Antibody Fv variants against the enamine deaminase RidA

The target was RidA, of the YjgF/YER057c/UK114 family: MRAIVPPGMENFPAQSGYSPGMICNGFLFMAGQLGRDAQMNVIADPEAQFARAFENVGRILTEAGCAVRDIVDLTTFHVGLQSHIGLFKQVRDRFMQGHQPPWTAIGIVELSRPGLLVEIKATARLPVA

The starting binder was an antibody Fv: VH: QVELVQSGAEVKKPGESLKISCKGSGYTFTRSYIGWVRQAPGKGLEWMGEIDAENLKTEYSPSFQGQVTISADKSISTAYLQWSSLKASDTAMYYCARSLLFQLYIDYWGQGTLVTVSS VL: DIALTQPASVSGSPGQSITISCTGTSSDVRKYFEVSWYQQHPGKAPKLMIYEHTFRPSGVSNRFSGSKSGNTASLTISGLQAEDEADYYCSSSELVRGISVFGGGTKLTVL

Structure prediction before any mutation:
Amino acid sequence: MRAIVPPGMENFPAQSGYSPGMICNGFLFMAGQLGRDAQMNVIADPEAQFARAFENVGRILTEAGCAVRDIVDLTTFHVGLQSHIGLFKQVRDRFMQGHQPPWTAIGIVELSRPGLLVEIKATARLPVA
Amino acid sequence: QVELVQSGAEVKKPGESLKISCKGSGYTFTRSYIGWVRQAPGKGLEWMGEIDAENLKTEYSPSFQGQVTISADKSISTAYLQWSSLKASDTAMYYCARSLLFQLYIDYWGQGTLVTVSS
Amino acid sequence: DIALTQPASVSGSPGQSITISCTGTSSDVRKYFEVSWYQQHPGKAPKLMIYEHTFRPSGVSNRFSGSKSGNTASLTISGLQAEDEADYYCSSSELVRGISVFGGGTKLTVL
């Protein structure tokens, strides 16, 4: 079992008490990713926030040796789901580049900080050599 | 150790074509973008564009769109910058630059390729 | 169409601290602005000094620090040394691999 900590996330285990990713039994399990920069500031613009949340997923994937096509499950949690779902899908499709993992989207009351609109929980397989 | 090794200096005349190369080693090439940066003599750095080494998609600065072609051959871990018709104003140092996928900064630079275009 | 503005030059004496600014001035910067800093000695390729506003890569002296306030990022060099004399560039990218840009560069002279 191996922890995955990409550049820019080195302080998360010590400061926040969780690993960005964990490899176990051929799978990469990722902590939910938010549209926050490396200094933990919430990105106010919704399109940029969604893009950053996916980029944070991508950084963990890349560190683990995975590609976007290795994502096998996607769950997303949204504040104001119906207001933002169209824009979110555009950003999702840009990130996925034609890959279509199983997807669940759930509307929720709030996330961990004011201004957060999405949390992205993804799981990937490790690529076969 | 990550290394980007570029092809050697070029001296060309206006109107000639040119393709310069950047070979990455010490890492998995397809986990990166390879960007190209121009530096005219005595001037600053200009981002020209980049290629995603995994899917071969390119992005160009508006200033360079249609002026150059960026490509890559992932079987030999090499990216290319190509002109169909050089101009004297293309005289510059050209750097290749690596970013890991989904990173917004350059962590490794090639040594540079000096291109001189003169009559 | 990101635009980044840096002062053309700064100077300081050995042991002093100096700060180099990088201000985003385009409409795209208002959406999101993330900066990296590069050092370039004459005749050499640039070297990454600061990424994501404040982080130093392994091997970069802690005399180099970065910060951001609004649309302005800053590189601070404390305890100036002669070898710090170089050109310094900021760079920013649009999220999800949009357009990238460099500032005009700042020449640091150590007196």

The site lay mainly on helices, which supplied A48, A51, R52, E55, G58, R59, T62, E63, V68, R69 and F95. Loops added P7, A38, Q39, G65 and Q97, among others. The surface thus mixed charges of both signs with small or nonpolar side chains.

Binder residues carry the prefix H: for the heavy chain or L: for the light chain, and target residues carry none. Numbering is sequential along each chain and follows no antibody scheme. All structures and binding outcomes here were computed, and none was measured. Each step made one or more replacements in the template, meaning the best design up to that point, and was compared with it.

Step 1. H:L101T, in CDR-H3, was predicted to bind worse. The leucine had only grazed T62, and the threonine variant could not be placed on the target with confidence. So light a contact does not explain the loss, though a shorter, polar, beta-branched residue may have altered the loop. The starting design remained the template.

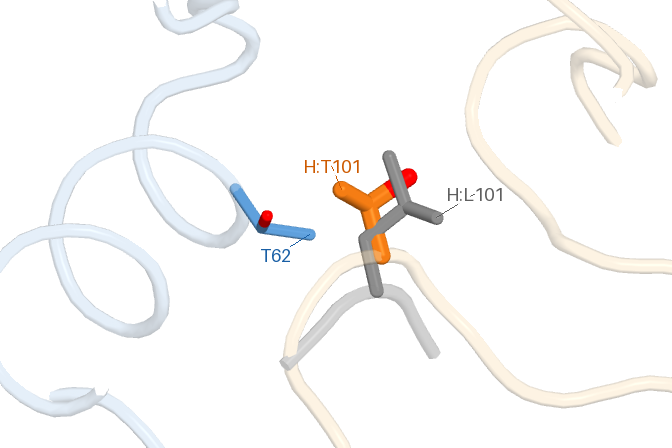
H:L101T beside T62, with the old side chain in gray, the new one in orange and the target in blue. Throughout, dashed lines are the polar contacts of just the one model drawn; a bond that most other predictions lack is treated as absent in the text.

Step 2. H:R31L + H:D52L + H:Y105M came out behind in the prediction and was dropped. In the template, H:R31 lay against G65, while H:D52 and H:Y105 made marginal contact with Q97 and P7, respectively. The variant gave no reliable binding geometry. With all three heavy-chain CDRs changed and two charges removed at once, no single replacement could be blamed.

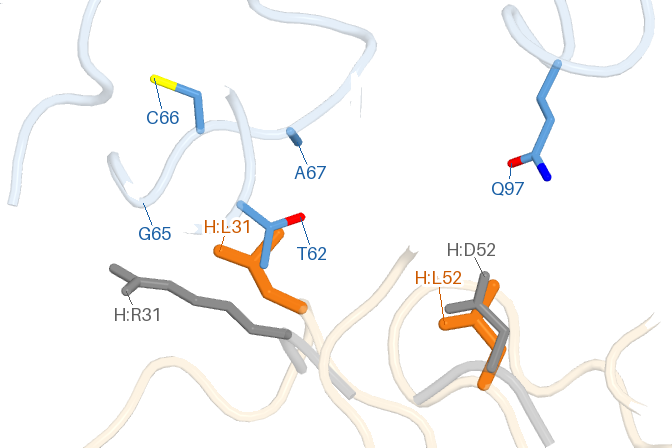
H:R31L + H:D52L with target residues T62, G65, C66, A67 and Q97.

Step 3. With L:H53N, predicted binding was much stronger. The CDR-L2 histidine had rested against Q39, and asparagine kept that contact while adding a hydrogen bond to it. Elsewhere, L:L95 gained contact with A51. A compact amide can both donate and accept hydrogen bonds, and it probably matched the glutamine better than the ring had. This variant became the template.

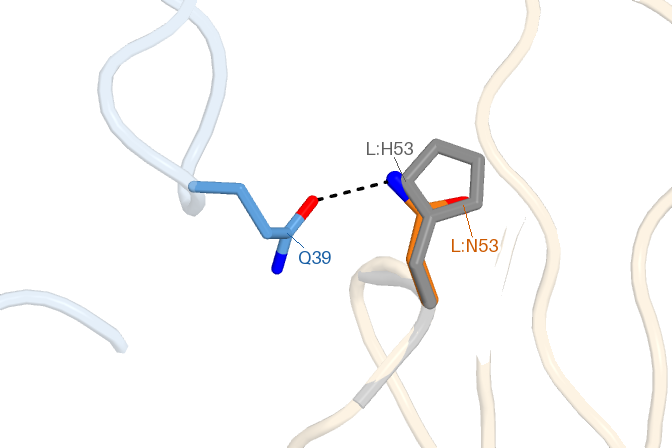
L:H53N next to target residue Q39.

Step 4. H:F102N + L:E52Y + L:F55L was predicted to bind far worse. The H:F102 ring in CDR-H3 had lain against G58, V68 and F95, with a backbone hydrogen bond to R59. Asparagine stayed by G58 and hydrogen-bonded to T62 and the backbone of C66 and V68. In CDR-L2, L:Y52 still touched R59 but gave up the glutamate's salt bridge to it, along with the contacts to A38 and Q39. L:L55 met P7, where phenylalanine had met G8 and A38. The binder shifted, gaining a salt bridge from H:R31 to D70 but losing the hydrogen bonds from L:N53 to Q39 and from L:Y32 to R52. The new polar contacts apparently could not make up for lost nonpolar packing and light-chain pairings, although each replacement's share was unknown. The template was kept.

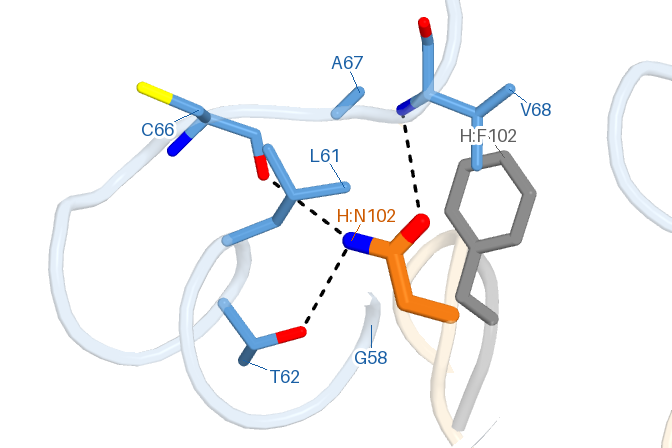
H:F102N among G58, L61, T62, C66, A67 and V68, with the old binder laid onto the new pose.

Step 5. L:V96L, in CDR-L3, came out ahead in the prediction. Valine had reached only A51, whereas leucine also met E55, R94 and F95 and made a backbone hydrogen bond to E55. L:L95 gained contact with R52, while L:E34 lost a salt bridge to R59. The longer side chain probably covered nonpolar surface beyond valine's reach. The replacement was carried forward.

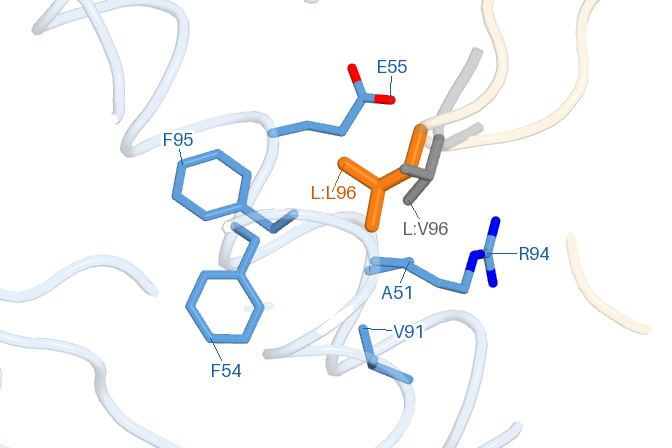
L:V96L with A51, F54, E55, V91, R94 and F95 of the target.

Step 6. H:L100R left predicted binding about the same. The CDR-H3 leucine had no consistent partner on the target, and arginine formed a salt bridge with E63. Meanwhile, H:R31 exchanged its contacts with T62 for ones with G65 and C66. An exposed salt bridge often gains little over leaving both charges in water, which may have applied here. The template did not change.

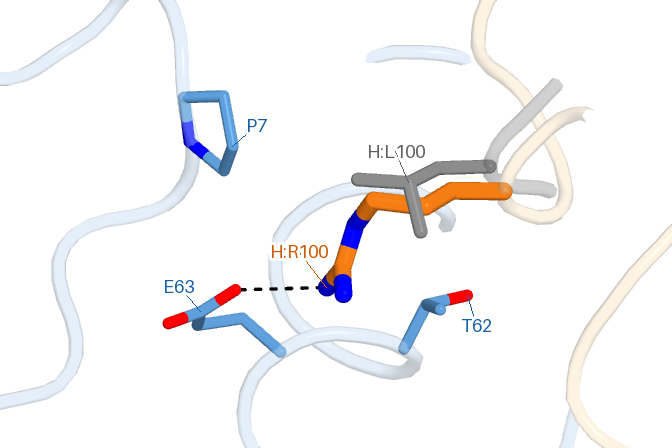
H:L100R near target residues P7, T62 and E63.

Step 7. H:R31Q, in CDR-H1, was predicted to be harmless but no help, and was not adopted. Like arginine, glutamine lay against T62 and hydrogen-bonded to its backbone, which suggested that the positive charge was dispensable. Elsewhere, L:Y32 lost contact with D37.

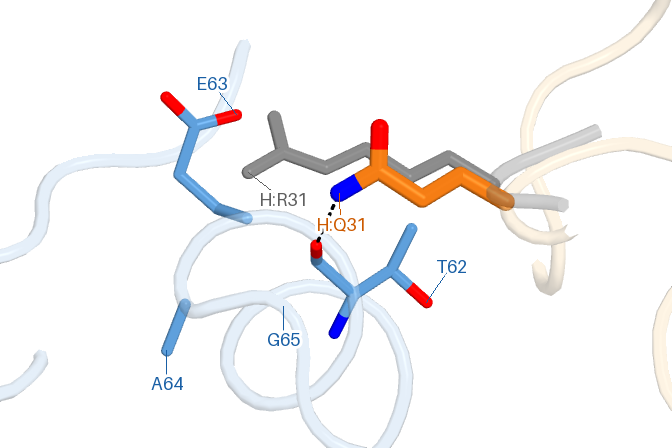
H:R31Q alongside the target stretch from T62 to G65.

Step 8. H:K57T came out level in the prediction. This CDR-H2 lysine had only brushed Q97, and threonine made no lasting contact with the target. The position seemed too peripheral for the lost length and charge to matter, and the template kept its lysine.

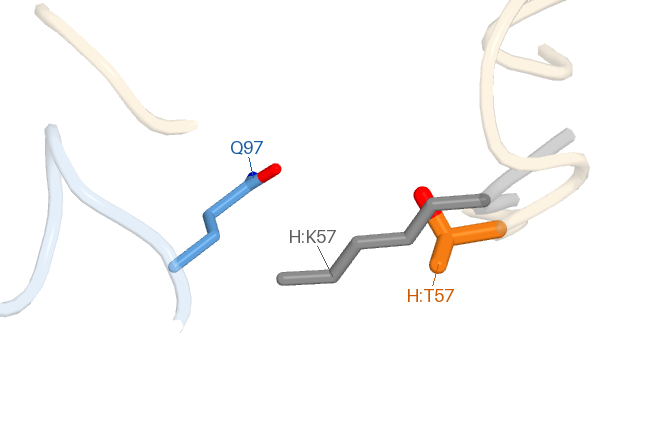
H:K57T and target residue Q97.

Step 9. L:F55M was predicted to bind about as well as the template, which was retained. Phenylalanine had touched A38, while methionine found no regular partner. That contact at the edge of the CDR-L2 patch therefore appeared to contribute little.

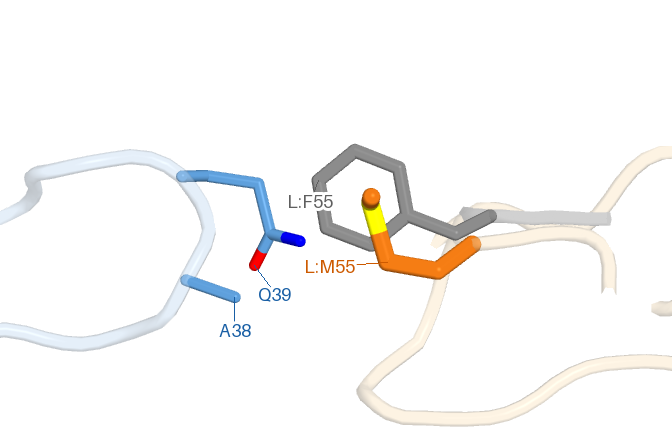
L:F55M shown with A38 and Q39 of the target.

Step 10. With H:L100M + H:L101M + H:F102I, predicted binding was much weaker. The variant had no dependable placement, so only the old contacts offered clues. H:L100 had no stable contact and H:L101 only skimmed T62, whereas H:F102 engaged G58, R59, V68 and F95. Loss of the ring was a plausible cause, since branched isoleucine cannot present the same flat face, but the three replacements were not separated. None was kept.

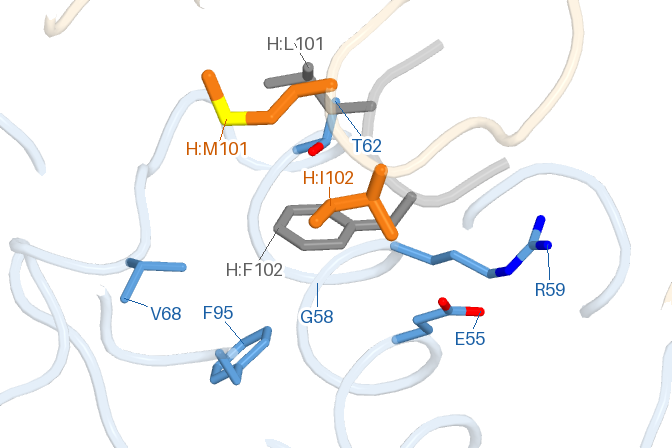
H:L101M + H:F102I with E55, G58, R59, T62, V68 and F95.

Step 11. L:L96W was predicted to be harmful. Tryptophan retained leucine's contacts and added F54 and V91, while L:E34 regained its salt bridge to R59 and L:Y51 met P7. Across the interface, however, H:R31 lost its hold on T62 and H:N55 its hydrogen bond to Q97. The bulky ring may have fitted locally at the expense of the heavy chain's seating. Leucine, ahead of both a smaller and a larger residue in the predictions, stayed in the template.

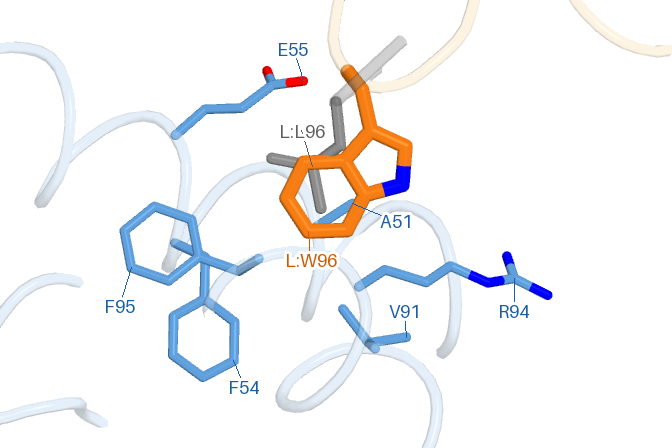
L:L96W among target residues A51, F54, E55, V91, R94 and F95.

Step 12. H:R31I made no clear difference to predicted binding and was not carried forward. Isoleucine still lay against T62 but could not hydrogen-bond to its backbone, and H:Q103 gained contact with R59. Together with step 7, this suggested that neither the charge nor the hydrogen bond of H:R31 was essential.

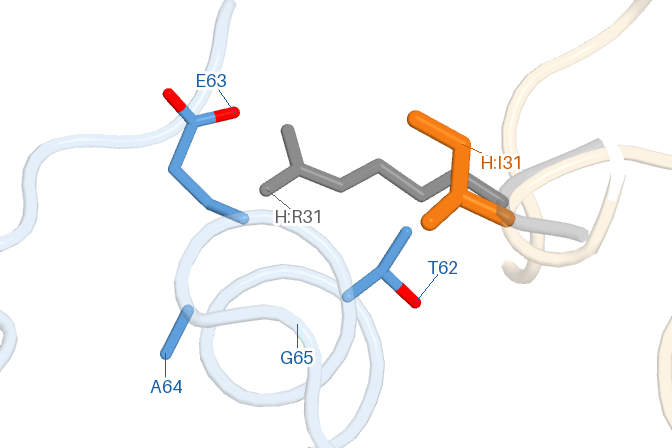
H:R31I beside T62, E63, A64 and G65.

Step 13. L:T54N, in CDR-L2, was predicted to be neutral. Threonine and asparagine each touched Q39 and hydrogen-bonded to it, so either small polar side chain seemed able to fill the role. The template kept threonine.

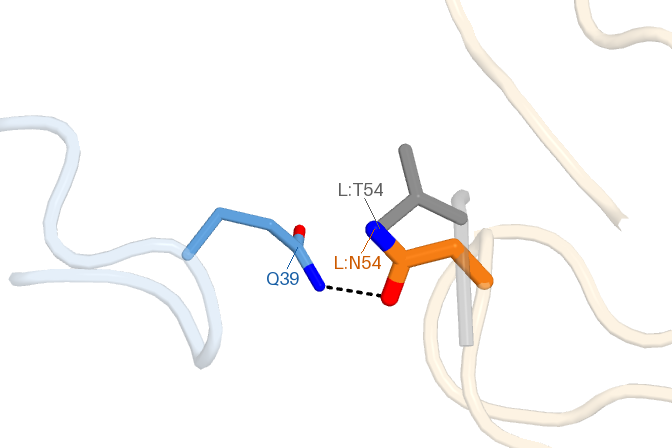
L:T54N with target residue Q39.

Step 14. H:L100R + H:L104H + L:S93Y was predicted to bind better. Where H:L100 had lacked a partner, arginine met P7 and formed a salt bridge with E63. H:H104 kept leucine's contact with E55 and added a hydrogen bond, while L:Y93 in CDR-L3 just reached E55, which serine had not. H:Q103 gained contact with R59, and L:L96 left A51 for E47 and A48. H:R31 lost its hydrogen bond to the T62 backbone, and L:Y32 its contact with D37. Since H:L100R alone had been neutral in step 6, the gain presumably needed at least one of the other replacements. A hydrogen-bond donor beside the E55 carboxylate made chemical sense, but its effect was not isolated. All three were kept.

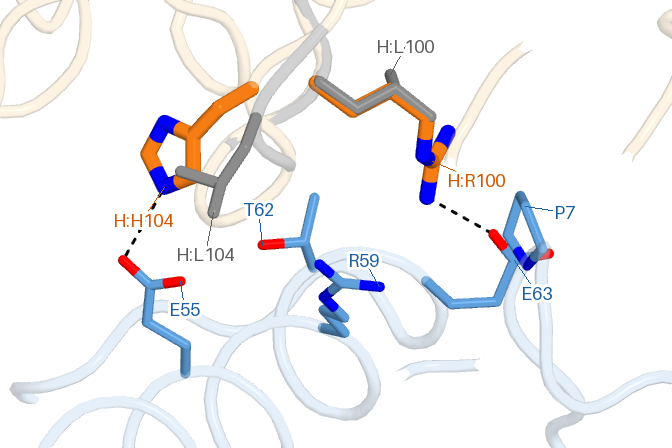
H:L100R + H:L104H with P7, E55, R59, T62 and E63.

The best design overall came from step 14 and was predicted to bind far better than the start, with a confidently modelled interface. It carried H:L100R + H:L104H + L:H53N + L:S93Y + L:V96L.

Its sequence was: VH: QVELVQSGAEVKKPGESLKISCKGSGYTFTRSYIGWVRQAPGKGLEWMGEIDAENLKTEYSPSFQGQVTISADKSISTAYLQWSSLKASDTAMYYCARSRLFQHYIDYWGQGTLVTVSS VL: DIALTQPASVSGSPGQSITISCTGTSSDVRKYFEVSWYQQHPGKAPKLMIYENTFRPSGVSNRFSGSKSGNTASLTISGLQAEDEADYYCSSYELLRGISVFGGGTKLTVL

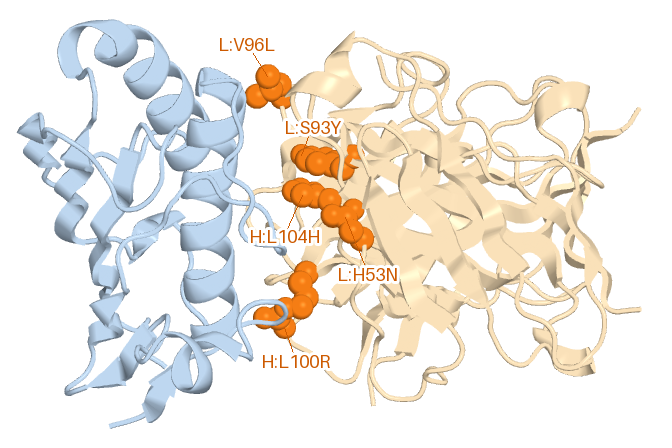
The whole final complex, with the target in pale blue, the binder in pale orange and the side chains that differ from the start as orange spheres.

Against this face of RidA, the predictions favored nonpolar side chains on the helices, surrounded by well-matched polar partners. The clearest evidence supported a small amide at L:53 to hydrogen-bond with Q39, and a medium-sized aliphatic residue at L:96, although that leucine's partners varied between models. In CDR-H3, the favored designs kept leucine at H:101 and phenylalanine at H:102, with the ring over G58 and F95. Arginine at H:100 facing E63, histidine at H:104 facing E55 and tyrosine at L:93 were favored as a set. The final model also paired L:E34 with R52, L:E52 with R59 and H:E54 with R69, though none of these glutamates was tested alone.

H:31, H:57, L:54 and L:55 tolerated the single replacements tried, with no predicted gain. The predictions argued against threonine at H:101, tryptophan at L:96 and the joint nonpolar replacement of H:R31, H:D52 and H:Y105. They argued most strongly against the two combinations that removed the H:F102 ring, one of which also removed the L:E52 charge. Extra local contacts were not enough to improve predicted binding, so each replacement is best judged by what happens across both chains.